Biochemist: The target is bacterial ribonuclease H: MNSVDIITDGACSGNPGRGGWAAIVIDGTQHNEYSGADAHTTNNRMELQAAITGLQRAPTQRPLRVITDSQYLINGITKWVKGWQKNGWKTREGQPVENRDLWEQLIAVNGAHVSWQHVKGHAGHPLNERANTLAQQQAGSGTGSVFAPPATHTPQQPTNADPTAFPCYLSLIGSNLQRHATWESCQRTVHGVSGAKFKKVANQQQLDAQLRLWQVHR

The starting minibinder is: QEEDEITEEDIDYMIDRILDKVGFKSGGVSEEDYSYVYWRMMIEGKEKAKEMREKGMKLNFKEQAKLIKKLLREIAKEELEEIRRRR

A model of the two together, with the target as the first chain:
């Protein structure tokens, strides 16, 4: 039995501010899109709402896979909620956990039939880009300070065509210095490497300063 | 002893709460910038926790969390200001 994919995204134009959420439920060739708005909310609350609604609207008695770019959602449902349920919804500092109302709703629709997949941003995933567009539209995205559709999805051009462009990302592993045009390239290089260093630099002055701090000779 | 140790999971939570409170994504921040800042905060947060242990500081969880959150807030503020300068 094939799983049903649920692609979610949330957006918010302030903190708090006007927000929107979207969930796209994919069952074979059928795509059902759901979205909504909230005049006074946060991005994290919209991410939670998208997942809740997507799971509520999905077919019953089917394996479900929620696909999200929200680290908050992934960390909460896979790591934090077990502890919160045991300790009465308190942080380790003793404060009430934020968004408990929505977390409890998510737990109620979660289960062994649900798997959770984190994706990085909207690049390379056309349906994640569509979910983002729907969420932004619901947030009332105008000409102001909106989260723009992902410019990081640029299949026409190589991501590091200009090796001298800024901003750039430096990685240092031992004595091996590398310059990366994108964070993704830098992250792949330093991920899981003990002692690896990295830094985003916006211009030549910052680059030179960083090399001095790392004691790198040119 | 172990009850007071700052874990990676704890740092994940601190980062999320700080970035949410400052409106990091709702301030027009790209996914690339978000991912970079998250990683920087995680690595520097872990290094701070290690530093406190190696110096033999006898701090409970709340005291450690306060110091780590101070560092993480400074990073988030710095990065958000830099991102907004480019607009």
């Amino acid at each position: 039995m094939n799983s049903v994919d649920i692609i979610t995204d949330g957006a918010c134009s302030g903190n708090p501010g006007r927000g929107g959420w979207a969930a796209i439920v994919i069952d074979g060739t059928q795509h059902n899109e759901y979205s909504g708005a909230d005049a006074h909310t946060t991005n994290n609350r919209m991410e939670l709402q998208a997942a809740i609604t997507g799971l509520q609207r999905a077919p019953t008695q089917r394996p479900l896979r929620v696909i999200t770019d929200s680290q908050y959602l992934i960390n909460g449902i896979t790591k934090w909620v077990k502890g919160w349920q045991k300790n009465g919804w308190k942080t380790r500092e003793g404060q009430p956990v934020e968004n408990r109302d929505l977390w409890e709703q998510l737990i109620a629709v979660n289960g062994a039939h649900v798997s959770w997949q984190h994706v990085k941003g909207h690049a390379g995933h056309p349906l994640n880009e569509r979910a983002n567009t729907l969420a932004q539209q619901q947030a009332g995205s105008g000409t102001g300070s909106v989260f723009a559709p992902p410019a990081t999805h640029t299949p026409q051009q190589p991501t590091n065509a200009d090796p001298t462009a800024f901003p750039c990302y430096l990685s240092l592993i031992g004595s091996n210095l590398q310059r990366h045009a994108t964070w993704e390239s830098c992250q792949r290089t330093v991920h899981g490497v003990s002692g690896a260093k990295f830094k985003k630099v916006a211009n030549q002055q910052q680059l030179d300063a960083q090399l001095r701090l790392w004691q790198v000779h040119r | 002893q172990e009850e007071d140790e700052i874990t990676e999971e704890d740092i994940d939570y601190m980062i999320d709460r700080i970035l949410d409170k400052v409106g990091f994504k709702s301030g027009g921040v790209s996914e690339e910038d978000y991912s970079y800042v998250y990683w920087r905060m995680m690595i520097e947060g872990k290094e701070k926790a290690k530093e406190m242990r190696e110096k033999g500081m006898k701090l409970n969880f709340k005291e450690q969390a306060k110091l780590i959150k101070k560092l993480l807030r400074e990073i988030a503020k710095e990065e958000l200001e830099e991102i907004r300068r480019r607009r």

All structures and outcomes here come from computation, not experiment. What does R17M+E31S do to the binder?

Structural biologist: It is predicted to strengthen binding and becomes the incumbent. Met17 trades arginine's salt bridge to target Glu98 for contact with target Tyr72, while Ser31 removes a negative charge near target Asp69. Better packing, less repulsion or both may explain the gain.

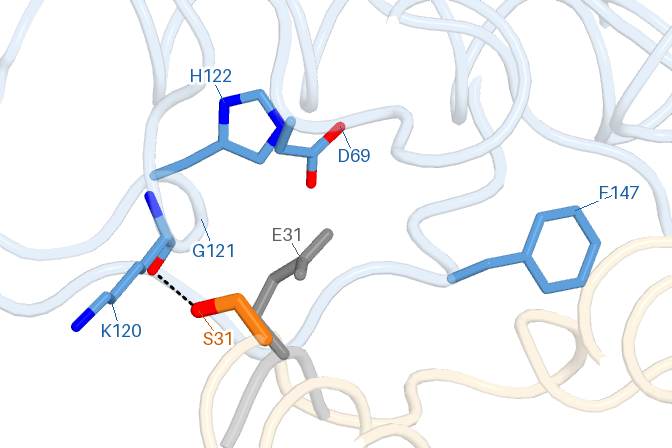
E31S near target Asp69, Lys120 and Gly121, with the old side chain gray, the new one orange and target residues blue. Each close-up shows one of several predicted models, with close polar atoms joined by dashes; the description keeps to bonds found in a majority of the models.

Biochemist: What about E9D+Y13K+E78L+R86Y?

Structural biologist: That mutant ranks far worse, so the incumbent stays. The binder shifts, and positions 9 and 13 lose hold of the target's Trp80, Trp84 and Thr91 patch, which probably suits a ring better than lysine. Binder Tyr86 reaches target Ala202 and Asn203, apparently without compensating.

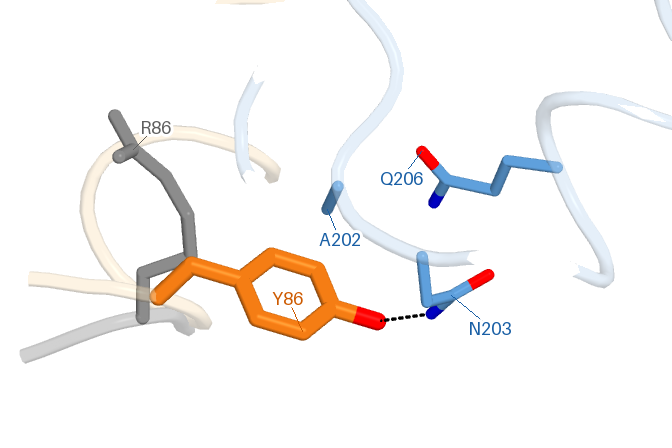
R86Y by target Ala202 and Asn203, with the old binder laid onto the new pose.

Biochemist: And K21D alone?

Structural biologist: It is predicted to weaken binding and is dropped. Binder Lys21 forms a salt bridge with target Glu98, whereas aspartate only grazes target Asn15. A negative charge is probably unwelcome so near that glutamate.

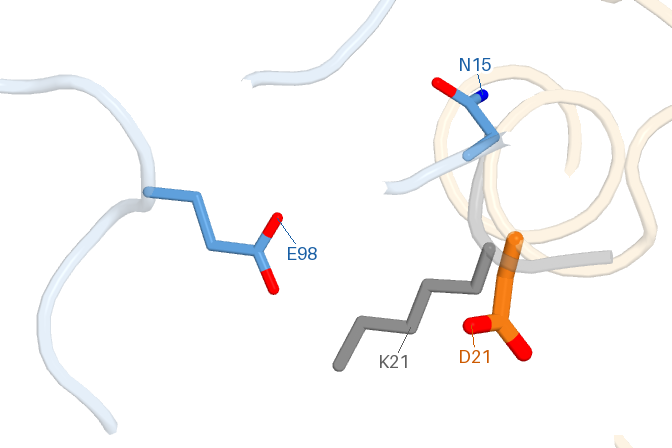
K21D with target Asn15 and Glu98.

Biochemist: How does Y13L fare?

Structural biologist: It ranks about level, and tyrosine stays. Leucine loses target Thr91 but still lies against target Trp80 and Trp84, suggesting that covering the tryptophans matters more than having a ring.

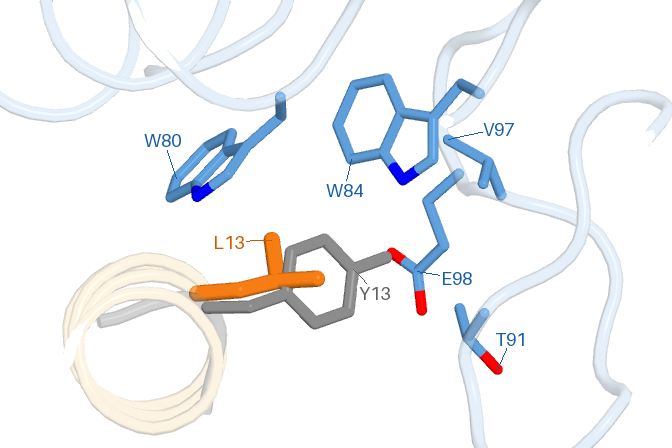
Y13L beside target Trp80, Trp84 and Thr91.

Biochemist: What happens with Y36F+R40S+F61Y+A65G?

Structural biologist: The mutant ranks worse and is set aside. Binder Phe36 keeps most of tyrosine's packing but, lacking the hydroxyl, loses the hydrogen bond to target Lys200's backbone. That may outweigh removing binder Arg40's charge near target Lys199, though no change is isolated.

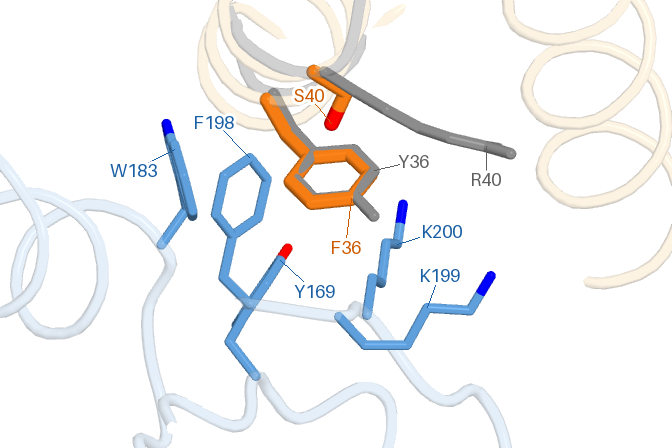
Y36F and R40S near target Tyr169, Trp183, Phe198, Lys199 and Lys200.

Biochemist: And Q1I?

Structural biologist: Predicted binding is essentially unchanged, as is the incumbent. Neither residue at the binder's tip makes lasting contact with the target.

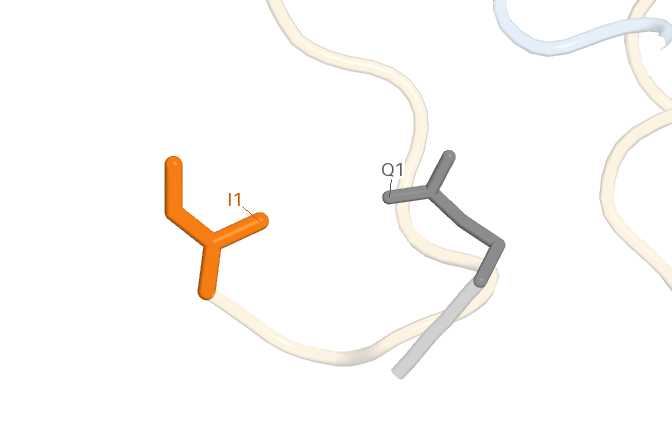
Q1I, with the old binder laid onto the new pose and no target residue close enough to draw.

Biochemist: What comes of D10E+K21N+Y38F+E82L?

Structural biologist: Predicted binding weakens sharply, so none is kept. Binder Glu10 preserves the salt bridge to target Arg92, but position 21 loses its bridge to target Glu98, and positions 38 and 82 lose hydrogen bonds to target Asn75 and Gln206. These losses may add up.

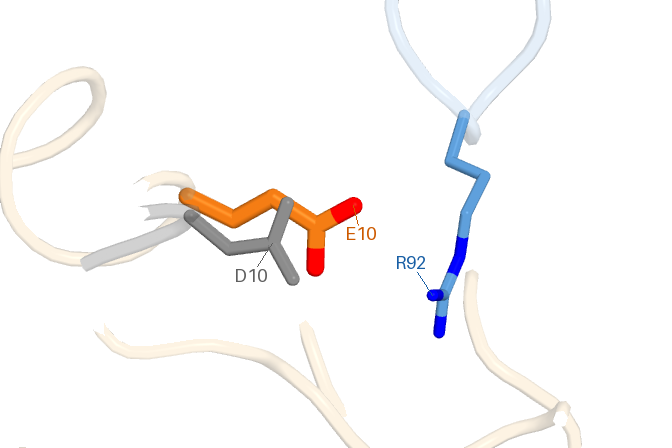
D10E beside target Arg92.

Biochemist: What about D10E+R40L?

Structural biologist: It ranks far worse and is discarded. The binder cannot be placed reliably, so there are no new contacts to interpret. In the incumbent, Asp10 pairs with target Arg92 and Arg40 sits near target Lys199, and either change could be responsible.

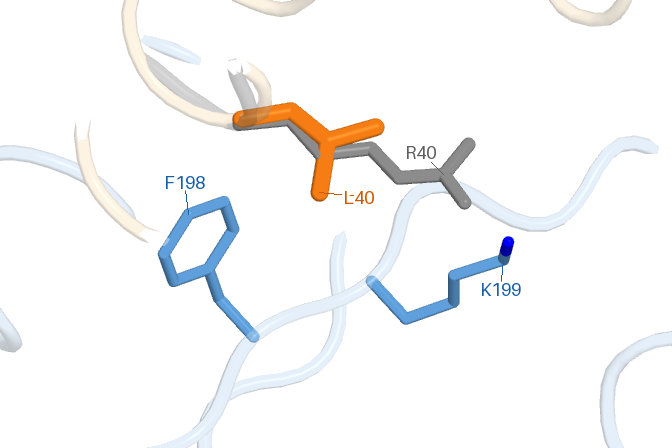
R40L near target Phe198 and Lys199, with the mutant laid onto the earlier pose.

Biochemist: And E9A+Y36A+Y38S+R40Y?

Structural biologist: This also ranks far below the incumbent, which stays. Again no dependable complex emerges. Alanine could hardly replace binder Tyr36 against target Tyr169, Trp183 and Phe198, making it a plausible cause, though the other changes may contribute.

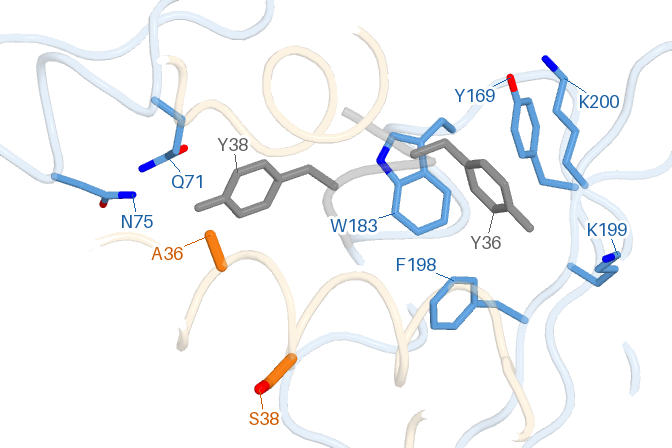
Y36A and Y38S near target Gln71, Asn75, Trp183 and Phe198, with the mutant laid onto the earlier pose.

Biochemist: How does E3M+E5R+Y38L+F61Y compare?

Structural biologist: It ranks about the same and is not adopted. Binder positions 3 and 5 hold target Arg92 through backbone hydrogen bonds, which survive the swaps, and Tyr61 sits much as phenylalanine does. Leu38 gives up target Gln71 and Asn75, so those contacts seem dispensable here.

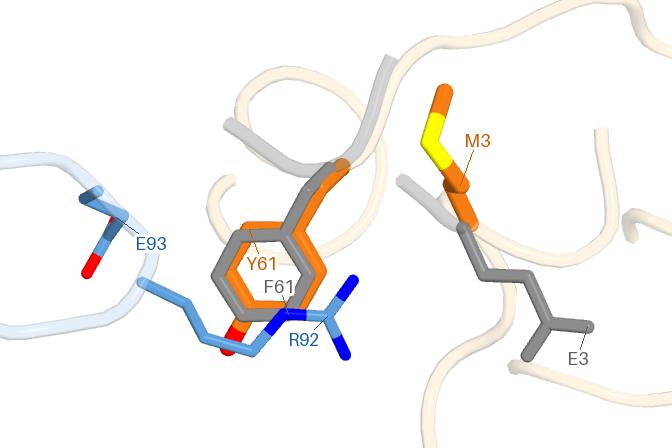
F61Y and E3M with target Arg92 and Glu93.

Biochemist: What does W39Y do?

Structural biologist: It is predicted to strengthen binding, giving a new incumbent. Tyrosine in the binder's second helix retains tryptophan's contacts with target Trp183, Gln187 and His191, adds Val190 and Phe198, and hydrogen-bonds to His191. The slimmer ring with its polar tip may fit this partly polar site better.

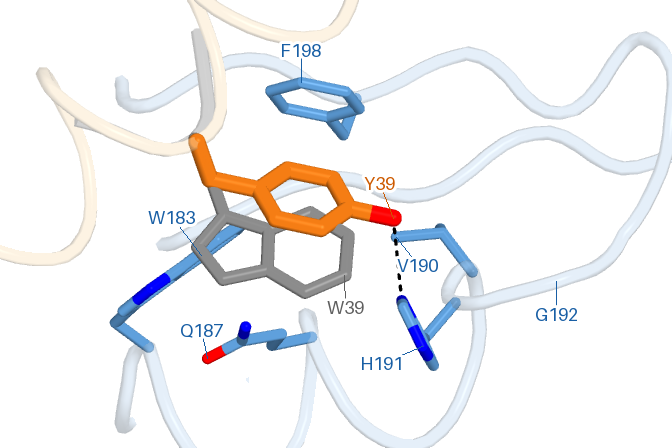
W39Y among target Trp183, Gln187, Val190, His191 and Phe198.

Biochemist: And D20L+S31E+K69F+E78Y?

Structural biologist: That ranks much worse and goes no further. The binder shifts, Leu20 loses aspartate's hydrogen bonds to target Asn15 and Asn44, and positions 69 and 78 lose salt bridges to target Glu93 and Lys199. Hydrophobic side chains probably cannot replace so much polar pairing.

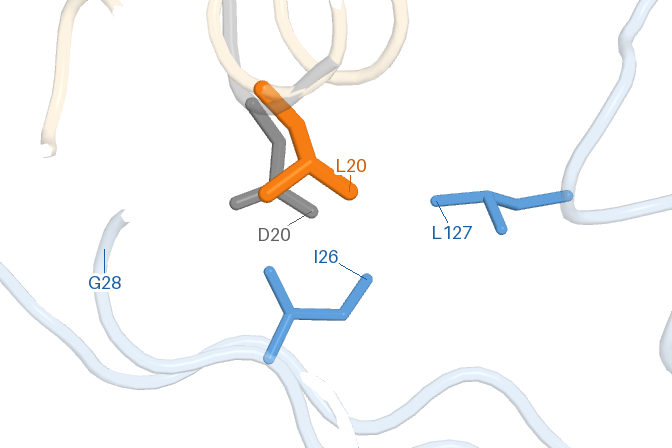
D20L near target Ile26, Gly28 and Leu127, with the old binder laid onto the new pose.

Biochemist: What about D12E+D16E+Y38R+F61L?

Structural biologist: This mutant ranks better and takes over as incumbent. Binder Glu12 keeps the salt bridge to target Lys79, while the longer Glu16 adds target Gln71 to its contacts with Tyr72 and Trp80. Binder Arg38 and Leu61 retain their predecessors' packing. Hydrogen bonds to target Asn75 disappear, but binder Tyr13, Met17 and Lys21 all engage target Glu98. The first helix may sit better, though no single change earns the credit.

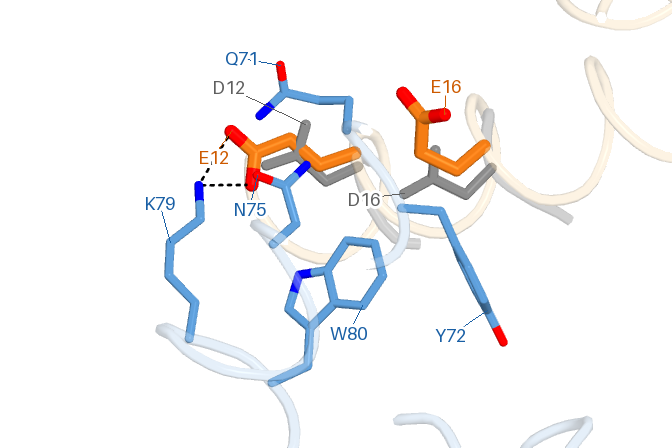
D16E and D12E with target Gln71, Tyr72, Asn75, Lys79 and Trp80.

Biochemist: How about Y13E+E16M?

Structural biologist: Binding is predicted to weaken, so both are dropped. Binder Met16 keeps glutamate's neighbors, but Glu13 loses target Thr91 and the hydrogen bond to target Glu98's backbone. Since leucine is tolerated at 13, a charge against the target's tryptophans is the likelier problem.

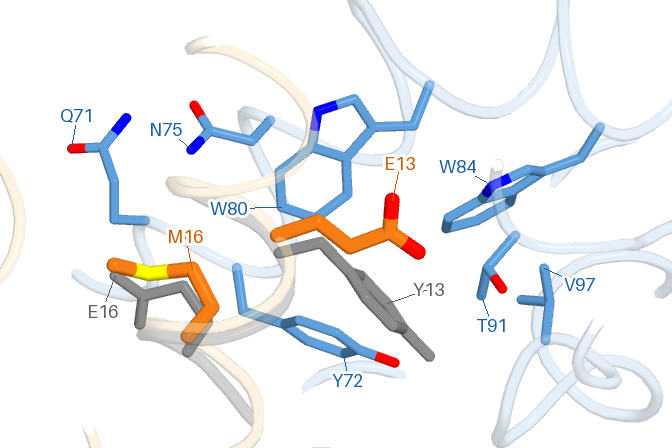
E16M and Y13E near target Gln71, Tyr72, Trp80, Trp84 and Thr91.

Biochemist: And T7Q+S35M+Y39W+E82N?

Structural biologist: It roughly ties with the incumbent, which remains. Binder positions 35 and 39 lose hydrogen bonds to target Trp183 and His191. New contacts from Gln7 to target Arg92 and Met35 to target Lys120 may offset that.

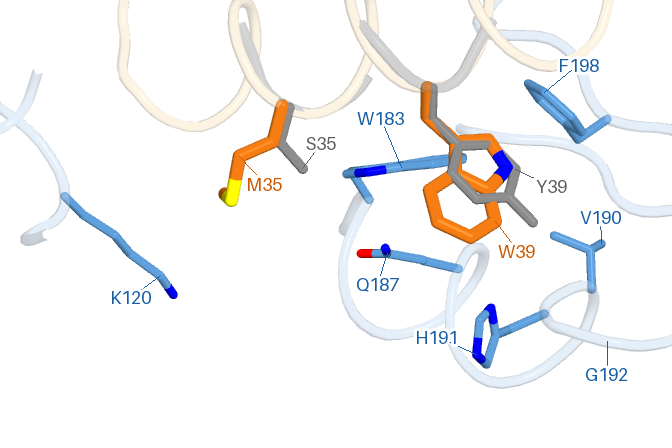
Y39W and S35M near target Lys120, Trp183 and His191.

Biochemist: What does E32K+I43F do?

Structural biologist: The ranking hardly moves, and neither is kept. Binder Phe43 meets target Phe198 as isoleucine does, while Lys32 loses hydrogen bonds to target Tyr169 and Trp183. The contacts don't clearly explain why that costs so little.

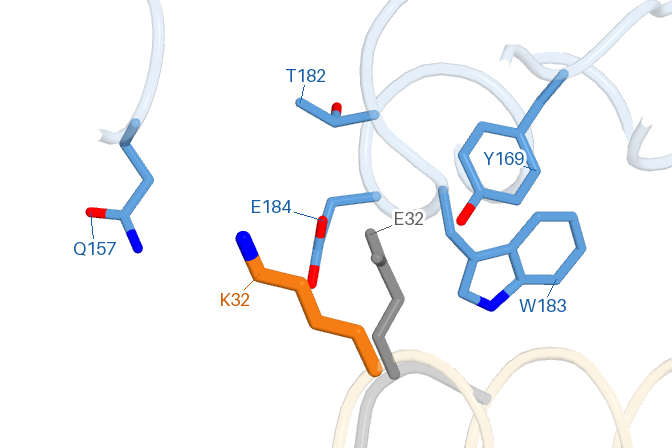
E32K near target Tyr169, Trp183 and Glu184.

Biochemist: And Y13H+S31H?

Structural biologist: Predicted binding stays much the same, leaving the incumbent in place. Binder His13 gives up target Thr91 and Glu98 but, like leucine, still covers the tryptophans, which may suffice. His31 rests against target Lys120.

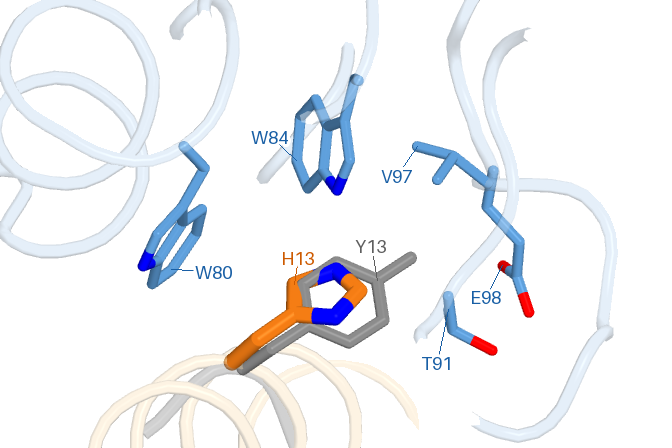
Y13H beside target Trp80, Trp84, Thr91 and Glu98.

Biochemist: What about M17V+K21T+K69H+E79V?

Structural biologist: It ranks about even and is not carried forward. Binder Val17 makes lighter contact, and positions 21, 69 and 79 lose salt bridges to target Glu98, Glu93 and Lys200. New packing against target Arg92, Trp80 and Val97 may compensate. The result also suggests that K21D suffers from its negative charge more than from the missing bridge.

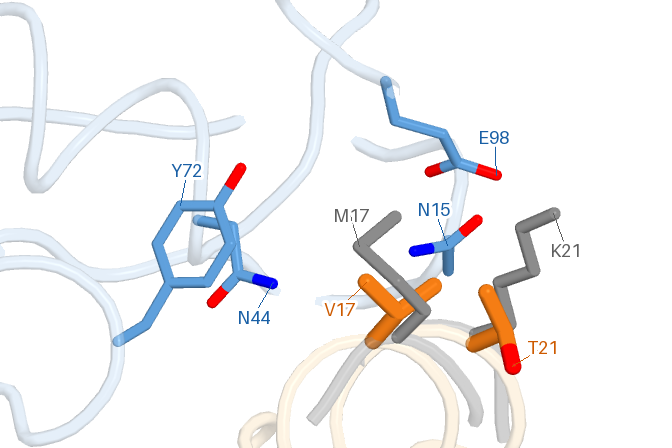
M17V and K21T near target Asn15, Tyr72 and Glu98.

Biochemist: Which design is best overall?

Structural biologist: The one carrying D12E+D16E+R17M+E31S+Y38R+W39Y+F61L, which ranks far better than the start and has a confidently predicted interface: QEEDEITEEDIEYMIEMILDKVGFKSGGVSSEDYSYVRYRMMIEGKEKAKEMREKGMKLNLKEQAKLIKKLLREIAKEELEEIRRRR

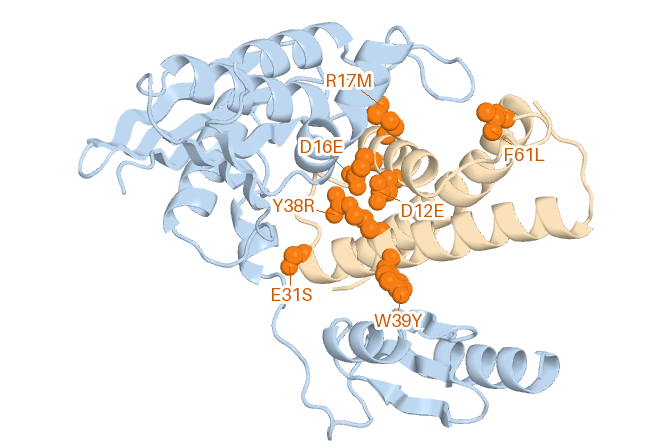
The final complex, with the target pale blue, the binder pale orange and side chains that differ from the start as orange spheres.

Biochemist: So what does this target want from a binder?

Structural biologist: The predictions favor covering two aromatic patches. On the binder's first helix, position 13 suits tyrosine, leucine or histidine against target Trp80 and Trp84, with Glu16 and Met17 alongside target Tyr72. On the second, Tyr36 lies against target Tyr169, Trp183 and Phe198 and hydrogen-bonds to the target's Lys200 backbone. Tyrosine at 39, bonding to target His191, is the one gain traced to a single change.

Around these, the favored design has binder Asp10 facing target Arg92, Glu12 facing target Lys79, and Asp20 hydrogen-bonding to target Asn15 and Asn44. Binder positions 1, 3 and 5 look permissive.

The predictions argue against aspartate at binder position 21. Less certainly, since these come with other changes, they disfavor a charged residue at 13, glutamate at 10 or 31, leucine at 20, trimming Tyr36 and replacing Arg40.